The target was a TIGR01244 family phosphatase from Reinekea, with this sequence: MSWTQIADNYFVSPQITLADVEEASRQGFDTIICNRPDAEDPGQPTFEEISAAATRAGMACIHIPMVNINISSAQVEALKPIVAEDKKVLAYCRSGRRSAVLFEATTQG

Its binding site combined a loop with neighbouring helices and the end of the chain. The binder was a nanobody, which started as: EVQLVESGGGVVQPGGSLRLSCVASRIIVRSNNIAWYRQTPGNQRDWLATILADGSVGYADSVKGRFTVSRDNAKNTVYLQMNSLRPEDTALYYCRDQTNRYWGQGTLVTVSS

Backbone model:
């Protein structure tokens, strides 16, 4: 597993697979956050594909796409209520870097 | 143990420029993610920018294009260059080692006519 814990209930990861979505459900994750825009690389699962798998596995799945590590106020505002719920979250992008930066920009650590 | 010391704050007119410094000890800035935040009274600290260990820099919308982060590895220092300053940029500015989760003491910037 390439999932990195960066807070008590917040994990970041490189691109996840459909099998990873099922594993996240087994590990008690509540929410998957996709920070990756569609069509960055060939063969990349779309947000719709990951979201459909998350729904089948009983998890929420939210798209907060980021093209780079510059952070808009819209991205912060989208993440704030999710973090405030203190549910177990798996966030991903290509490498996990964008996901980590957004989390740190949204929280005080 | 880790110390981050901000400096360079002061009073400046709208449209002016200011450069803040963050000097680190007991960490190597090149090996850590270092960020700038600012805080107005009664509010939480707002994230402004992060320089990652690999040198990539990300900015908040509110400062992108006006603020630039750089670092000088020989001086173990991260800089915040602030241009086109506005009254709403008035705040206490902090640097933070996001990797090890340490804060500096802050340096005050006042933008007023």
């Amino acid at each position: 597993m390439s999932w990195t814990q960066i807070a008590d209930n917040y994990f970041v990861s490189p691109q996840i697979t459909l099998a990873d979505v099922e594993e996240a459900s087994r590990q008690g994750f509540d929410t998957i956050i996709c920070n990756r825009p569609d069509a960055e690389d060939p063969g990349q699962p779309t947000f719709e594909e990951i979201s459909a798998a998350a729904t089948r596995a009983g998890m929420a799945c939210i798209h907060i796409p980021m093209v780079n590590i510059n952070i808009s106020s819209a991205q912060v505002e989208a993440l704030k209520p999710i973090v405030a719920e203190d549910k177990k979250v798996l966030a991903y992008c290509r490498s996990g870097r964008r996901s980590a930066v957004l989390f740190e920009a949204t929280t005080q650590g | 143990e880790v110390q981050l010391v901000e400096s360079g704050g002061g009073v400046v007119q709208p449209g002016g420029s200011l450069r803040l410094s963050c000097v680190a000890s007991r960490i190597i800035v090149r090996s850590n993610n270092i960020a700038w935040y600012r805080q107005t009274p009664g509010n939480q600290r707002d994230w402004l920018a992060t320089i990652l260990a690999d040198g990539s820099v990300g900015y908040a919308d509110s400062v992108k294009g006006r603020f630039t982060v750089s670092r000088d590895n020989a001086k173990n220092t991260v800089y915040l260059q602030m241009n086109s300053l506005r009254p709403e940029d008035t705040a206490l500015y902090y640097c933070r080692d996001q990797t090890n989760r340490y804060w500096g003491q802050g340096t005050l910037v006042t933008v007023s006519s």

Residues are numbered sequentially along each chain, without an antibody scheme. Every structure and change in binding here was computed, and none was measured.

At the outset, the binder's Y59 and D61 made backbone hydrogen bonds to I71 in the target loop, while its L52 rested against target I69. On the helical side, binder D54 paired with target R97, and binder R96 and R101 with target E104.

The first mutant was Y59N, and predicted target engagement fell far below that of the starting design. This CDR2 tyrosine had bonded to target N70 and I71 through its backbone. Asparagine offers the same backbone, yet the mutant could not be placed reliably, so perhaps the ring had supported the strand.

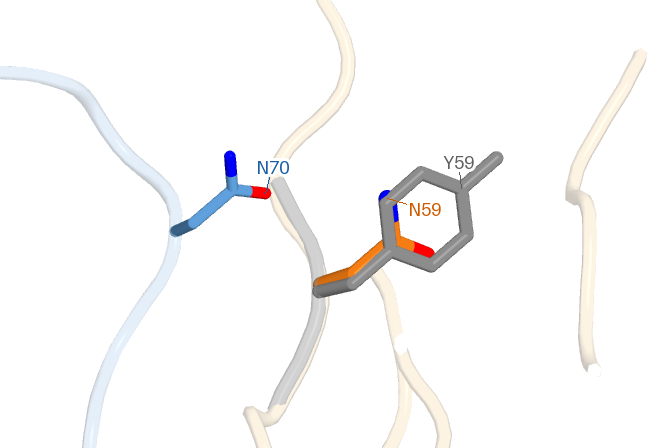
Y59N is overlaid on the earlier pose near target N70, with the old side chain gray, the new one orange and the target blue. Here and below, any dashes link polar atoms that lie close in one sampled model; some don't hold up in repeat predictions, and the text doesn't count them.

The computed verdict on I28L/S31T/V57I/Q98G was greatly reduced binding, with no dependable pose. Of these positions, only Q98 in CDR3 had made substantial contact, against target E104. Glycine removed that side chain, although any of the mutations could have contributed.

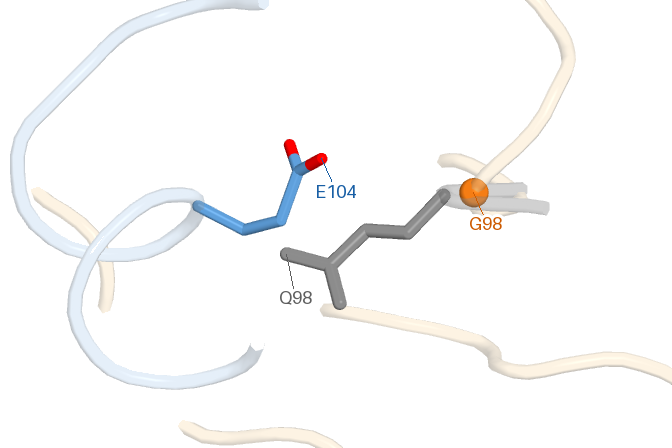
Q98G is overlaid on the earlier pose beside target E104.

Where G58L/Y59R/R96K was made, predicted affinity dropped steeply, and the pose became uncertain. The mutations altered the CDR2 strand facing the target loop and shortened CDR3's R96, which had bonded to target E104 and Q108. Lysine keeps the charge but may not span both partners.

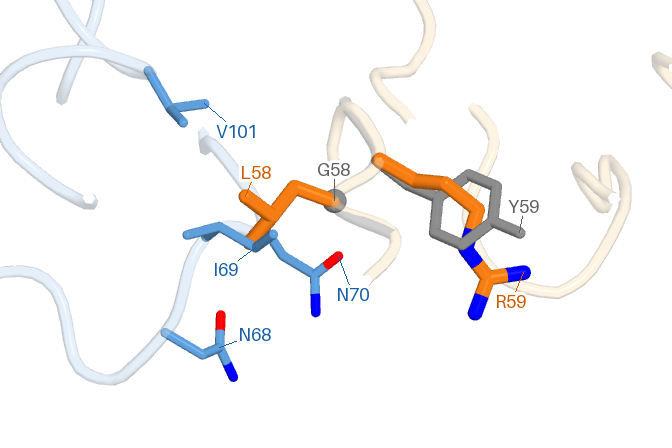
G58L/Y59R is overlaid near target N68, I69, N70 and V101.

Following N33D/V57T/R101G, the binder was predicted to bind far less tightly, and no convincing complex emerged. Glycine could not reproduce the bonds from CDR3's R101 to target E104 and the I6 backbone, but its effect was not isolated.

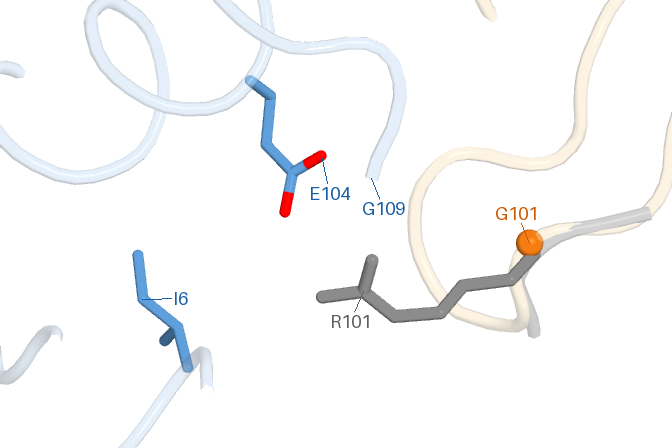
R101G is overlaid near target I6, E104 and G109.

After Y59R alone, the modelled hold was much looser than the running best's. With no trustworthy pose, the fate of the backbone bonds to target N70 and I71 was unknown. Apparently a long, charged side chain could not stand in for the ring either.

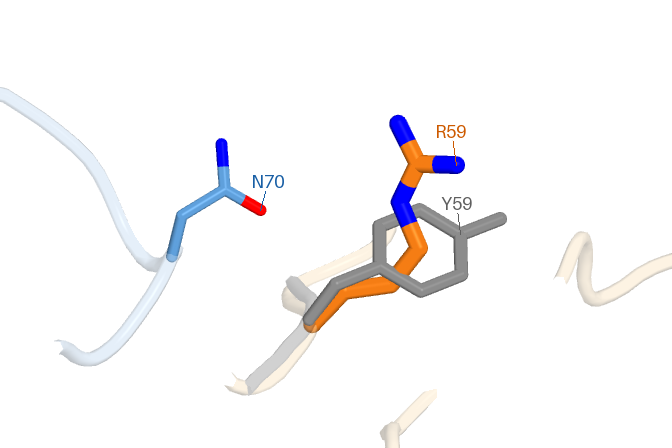
Y59R is overlaid beside target N70.

Now, when it came to L52M/G58S/Y59L/R96L, predicted binding got worse. These mutations changed residues along target I69 to I71 and removed the charge that had paired with target E104. The binder's placement was unresolved, so either region could have been responsible.

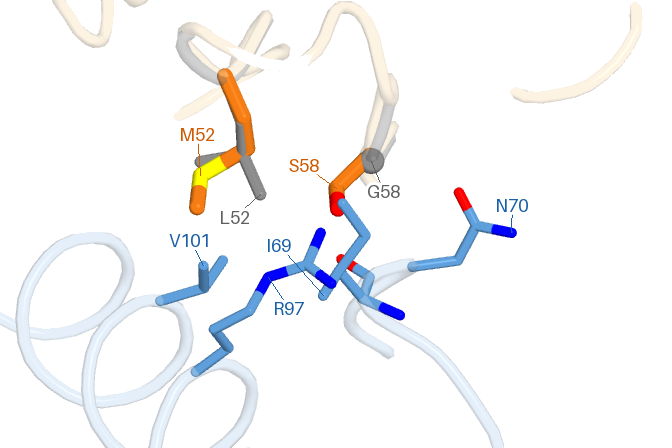
L52M/G58S is overlaid near target I69, N70, R97 and V101.

The effect of D54E was a large reduction in predicted engagement, leaving no reliable pose. In CDR2, D54 had formed a salt bridge with target R97. Glutamate has the same charge and is one carbon longer, which suggested that reach mattered here.

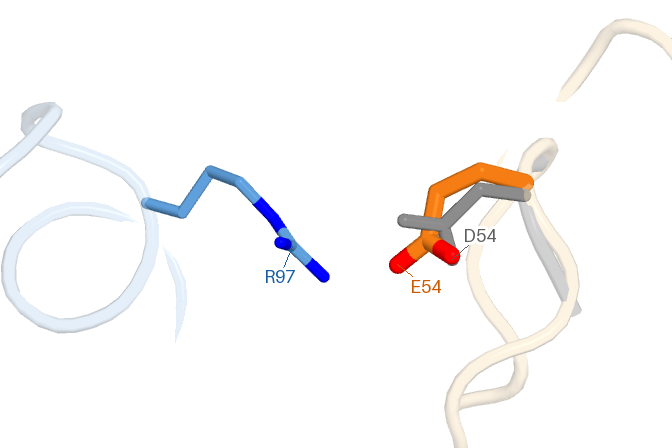
D54E is overlaid beside target R97.

The verdict on G58L alone was much weaker predicted binding, without a settled complex. This CDR2 glycine had only grazed target I69 and N70. But it sat beside the backbone pairing at binder Y59, where a side chain might hold the chains apart.

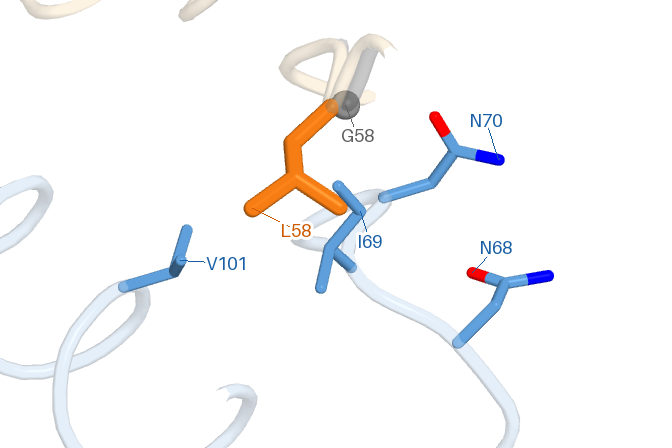
G58L is overlaid among target N68, I69, N70 and V101.

Where S56E was made, predicted affinity climbed, and this mutant became the running best. The CDR2 serine had hydrogen bonded to target R97, whereas glutamate lay against target I69. You might expect a salt bridge to R97, but none appeared. The longer side chain may have helped through packing, or through more distant attraction to that arginine.

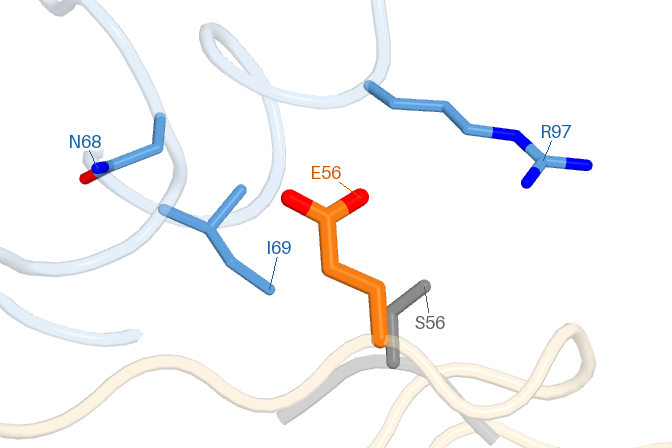
S56E is shown with target N68, I69 and R97.

Following L52P/E56Y/V57Y/Y59W, the binder was expected to bind far less tightly than that new running best. Its L52 and E56 had both leaned on target I69, and now no clear pose emerged. Proline may have distorted CDR2, or the larger rings may have crowded the target loop.

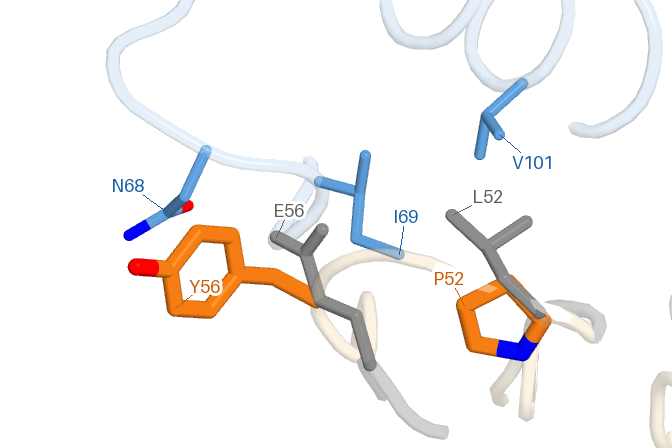
L52P/E56Y is overlaid near target N68, I69 and V101.

After V57T/Q98I/R101G, the modelled grip was looser than the running best's. Threonine still skimmed the target loop, and isoleucine still lay against target E104. However, glycine gave up the bonds to target I6 and E104, and framework R45 traded its hydrogen bond to target Q108 for packing. Those polar losses may have contributed.

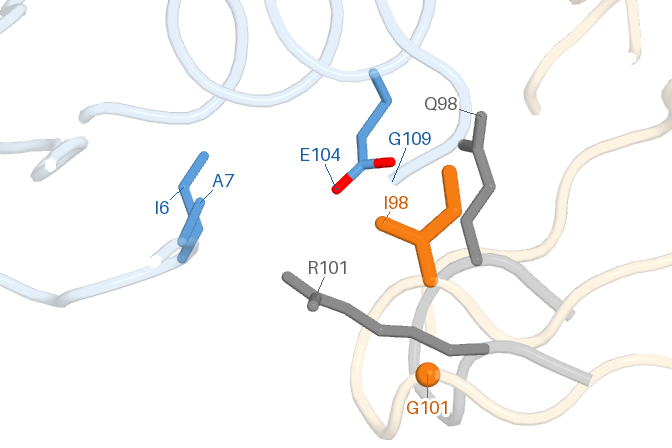
Q98I/R101G is shown with target I6, A7, E104 and G109.

When it came to I28T/N33D/V57I, predicted binding got better, and all three joined E56 in the running best. Neither CDR1 position, 28 or 33, touched the target consistently before or after. Isoleucine at 57, like valine, only brushed target I69 and N70. The contacts did not explain this gain.

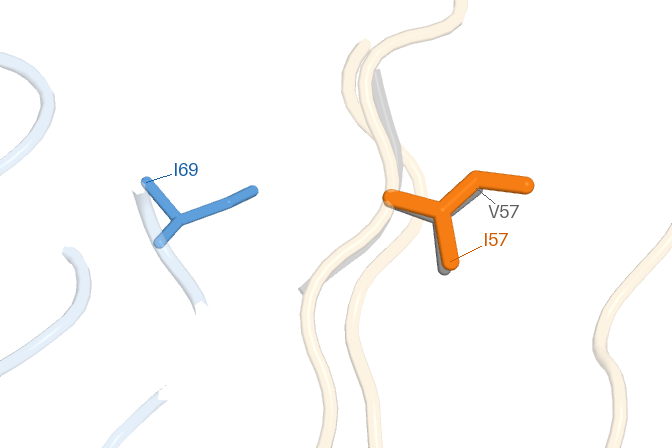
V57I is shown beside target I69.

The effect of I34M/A53S/Q98V/R101G was improved predicted engagement, and the whole set was carried forward. Binder positions 34 and 53 made no lasting target contact. In CDR3, valine kept glutamine's packing against target E104 without its hydrogen bond, and glycine dropped the bond to target I6. Meanwhile, framework W103 settled against target Q108, perhaps because a slimmer CDR3 made room. Notice that R101G had also appeared in losing mutants, so its company seemed to matter.

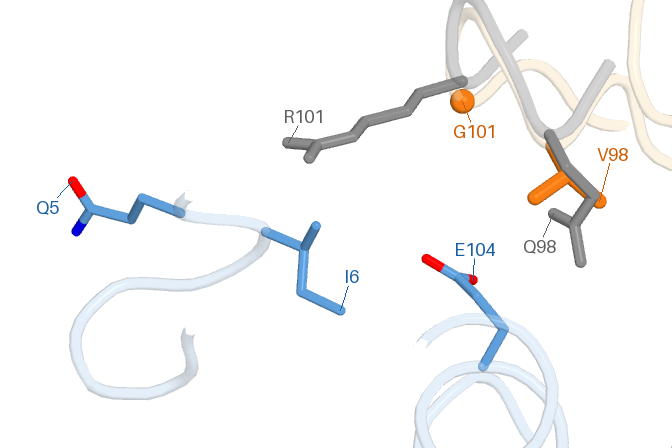
Q98V/R101G is shown with target Q5, I6 and E104.

The verdict on D33N/I57T/V98I/G101R was sharply reduced predicted binding. By now, binder D33 had formed a salt bridge with target R97, which neutral asparagine lost. Positions 57 and 98 kept their contacts. The restored R101 bonded to the backbone of target G109, but binder R96 lost its bridge to target E104, and binder W103 left target Q108. The new bond was probably poor compensation.

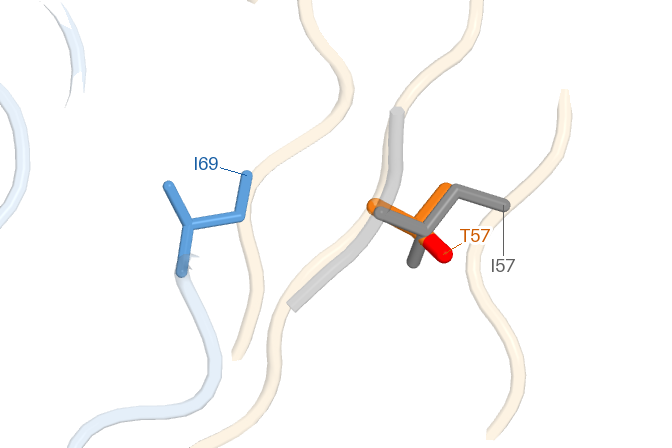
I57T is shown beside target I69.

Where S53Y/G58A/Y59F/R96T was made, predicted affinity plunged, and the binder had no credible placement. Threonine could not replace R96's salt bridge with target E104, while alanine added bulk beside target I69 and N70. We cannot tell from this combination whether phenylalanine alone would have served at 59.

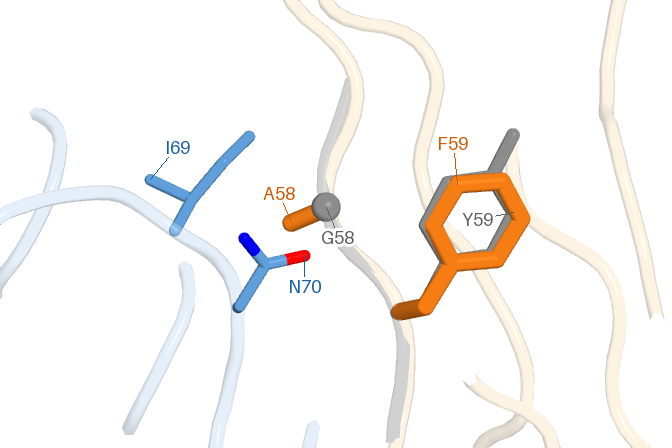
G58A/Y59F is overlaid near target I69 and N70.

Following G58L, this time on the updated running best, the binder was predicted to bind far less tightly. Glycine's light touch on target I69 and N70 again gave way to an uncertain pose. The intervening mutations had apparently made no room for leucine.

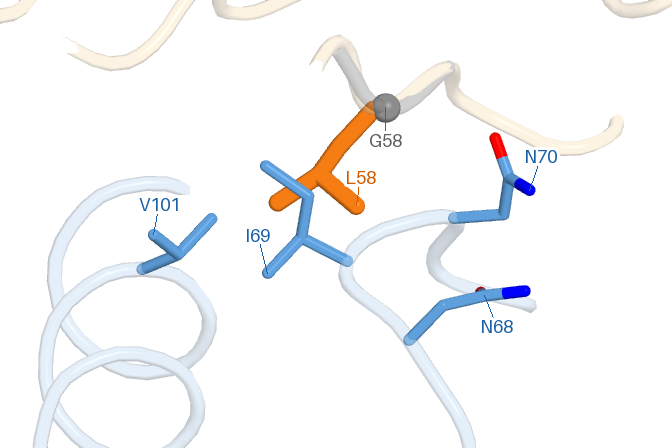
G58L is overlaid near target N68, I69, N70 and V101.

After E56Q/I57F/G58V/V98H, the computed hold was far looser than the running best's, with no well-defined complex. Binder E56 had rested on target I69, and binder V98 on target E104. Replacing G58 was a plausible cause, although it could not be separated from the rest.

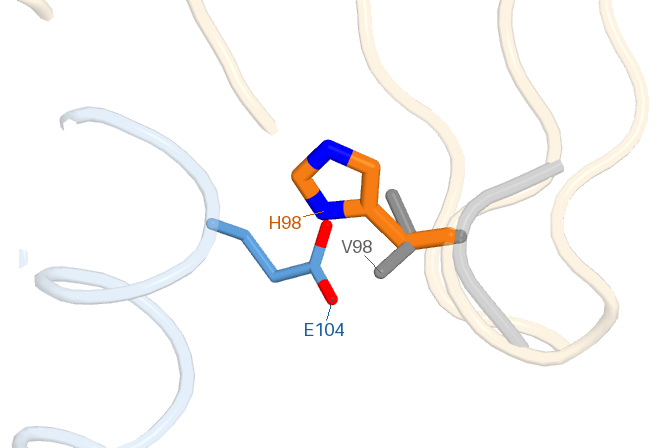
V98H is overlaid beside target E104.

Now, when it came to L52I, predicted binding got worse. This CDR2 residue kept its contact with target I69 and even added one with target R97, so lost contact was no explanation. Isoleucine branches closer to the backbone, which may have fitted less comfortably.

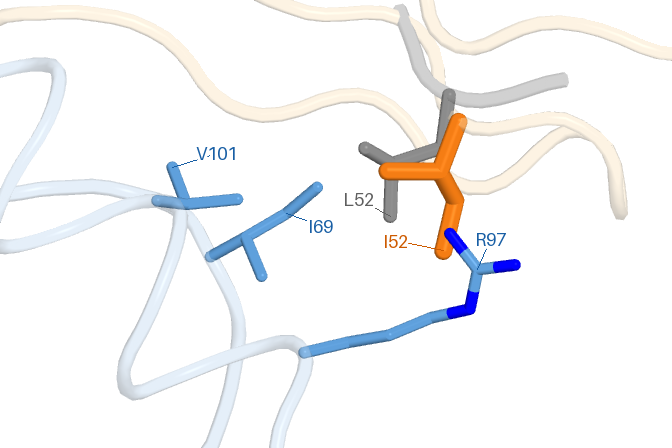
L52I is shown with target I69, R97 and V101.

The effect of G58S was a steep fall in predicted engagement, and the pose was unresolved. Even serine seemed too much where glycine had skirted target I69 and N70, suggesting a need for close approach or for glycine's backbone freedom.

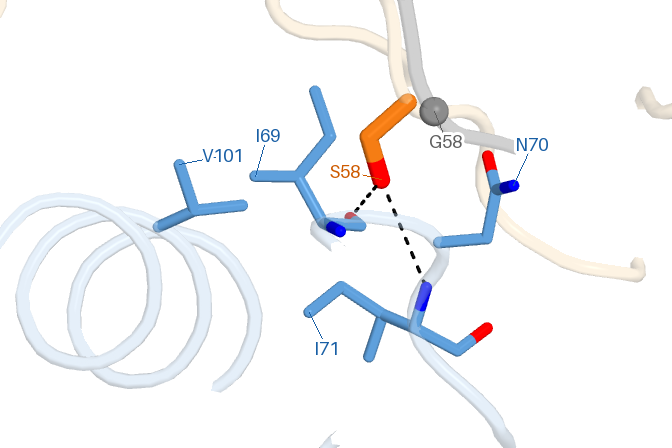
G58S is overlaid near target I69, N70, I71 and V101.

The best design overall carried I28T/N33D/I34M/A53S/S56E/V57I/Q98V/R101G. It had a confidently modelled interface and was predicted to bind far better than the start. Its sequence was: EVQLVESGGGVVQPGGSLRLSCVASRITVRSNDMAWYRQTPGNQRDWLATILSDGEIGYADSVKGRFTVSRDNAKNTVYLQMNSLRPEDTALYYCRDVTNGYWGQGTLVTVSS

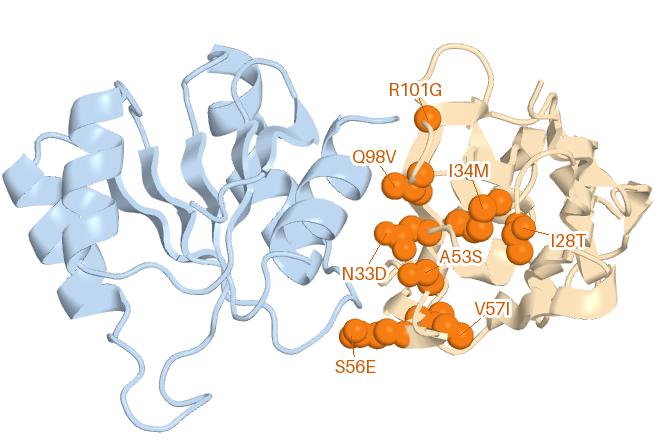
The whole final complex is shown with the target pale blue, the binder pale orange and the side chains that differ from the start as orange spheres.

So what did this target want? Along its I69 to I71 loop, the predictions favored backbone pairing through binder Y59 and D61, with tyrosine kept at 59 and glycine at 58. Against target I69, they preferred leucine to isoleucine at binder 52, and glutamate to serine at 56, the only gain traced to a single mutation. Near target R97 they favored acidic residues, with aspartate retained at binder 54 and, less certainly, introduced at 33.

Around target E104 and Q108, the favored design used R96 for charge pairing and hydrogen bonding, alongside compact V98 and G101, though these positions were only changed in combinations. Its framework aromatics, never varied, completed the surface: Y37 and W103 against target Q108, and W47 against target I71 and A105. Above all, the predictions argued against adding a side chain at binder 58, trading the ring at 59 for a polar or charged group, or assuming that a conservative swap at 52 or 54 would be harmless.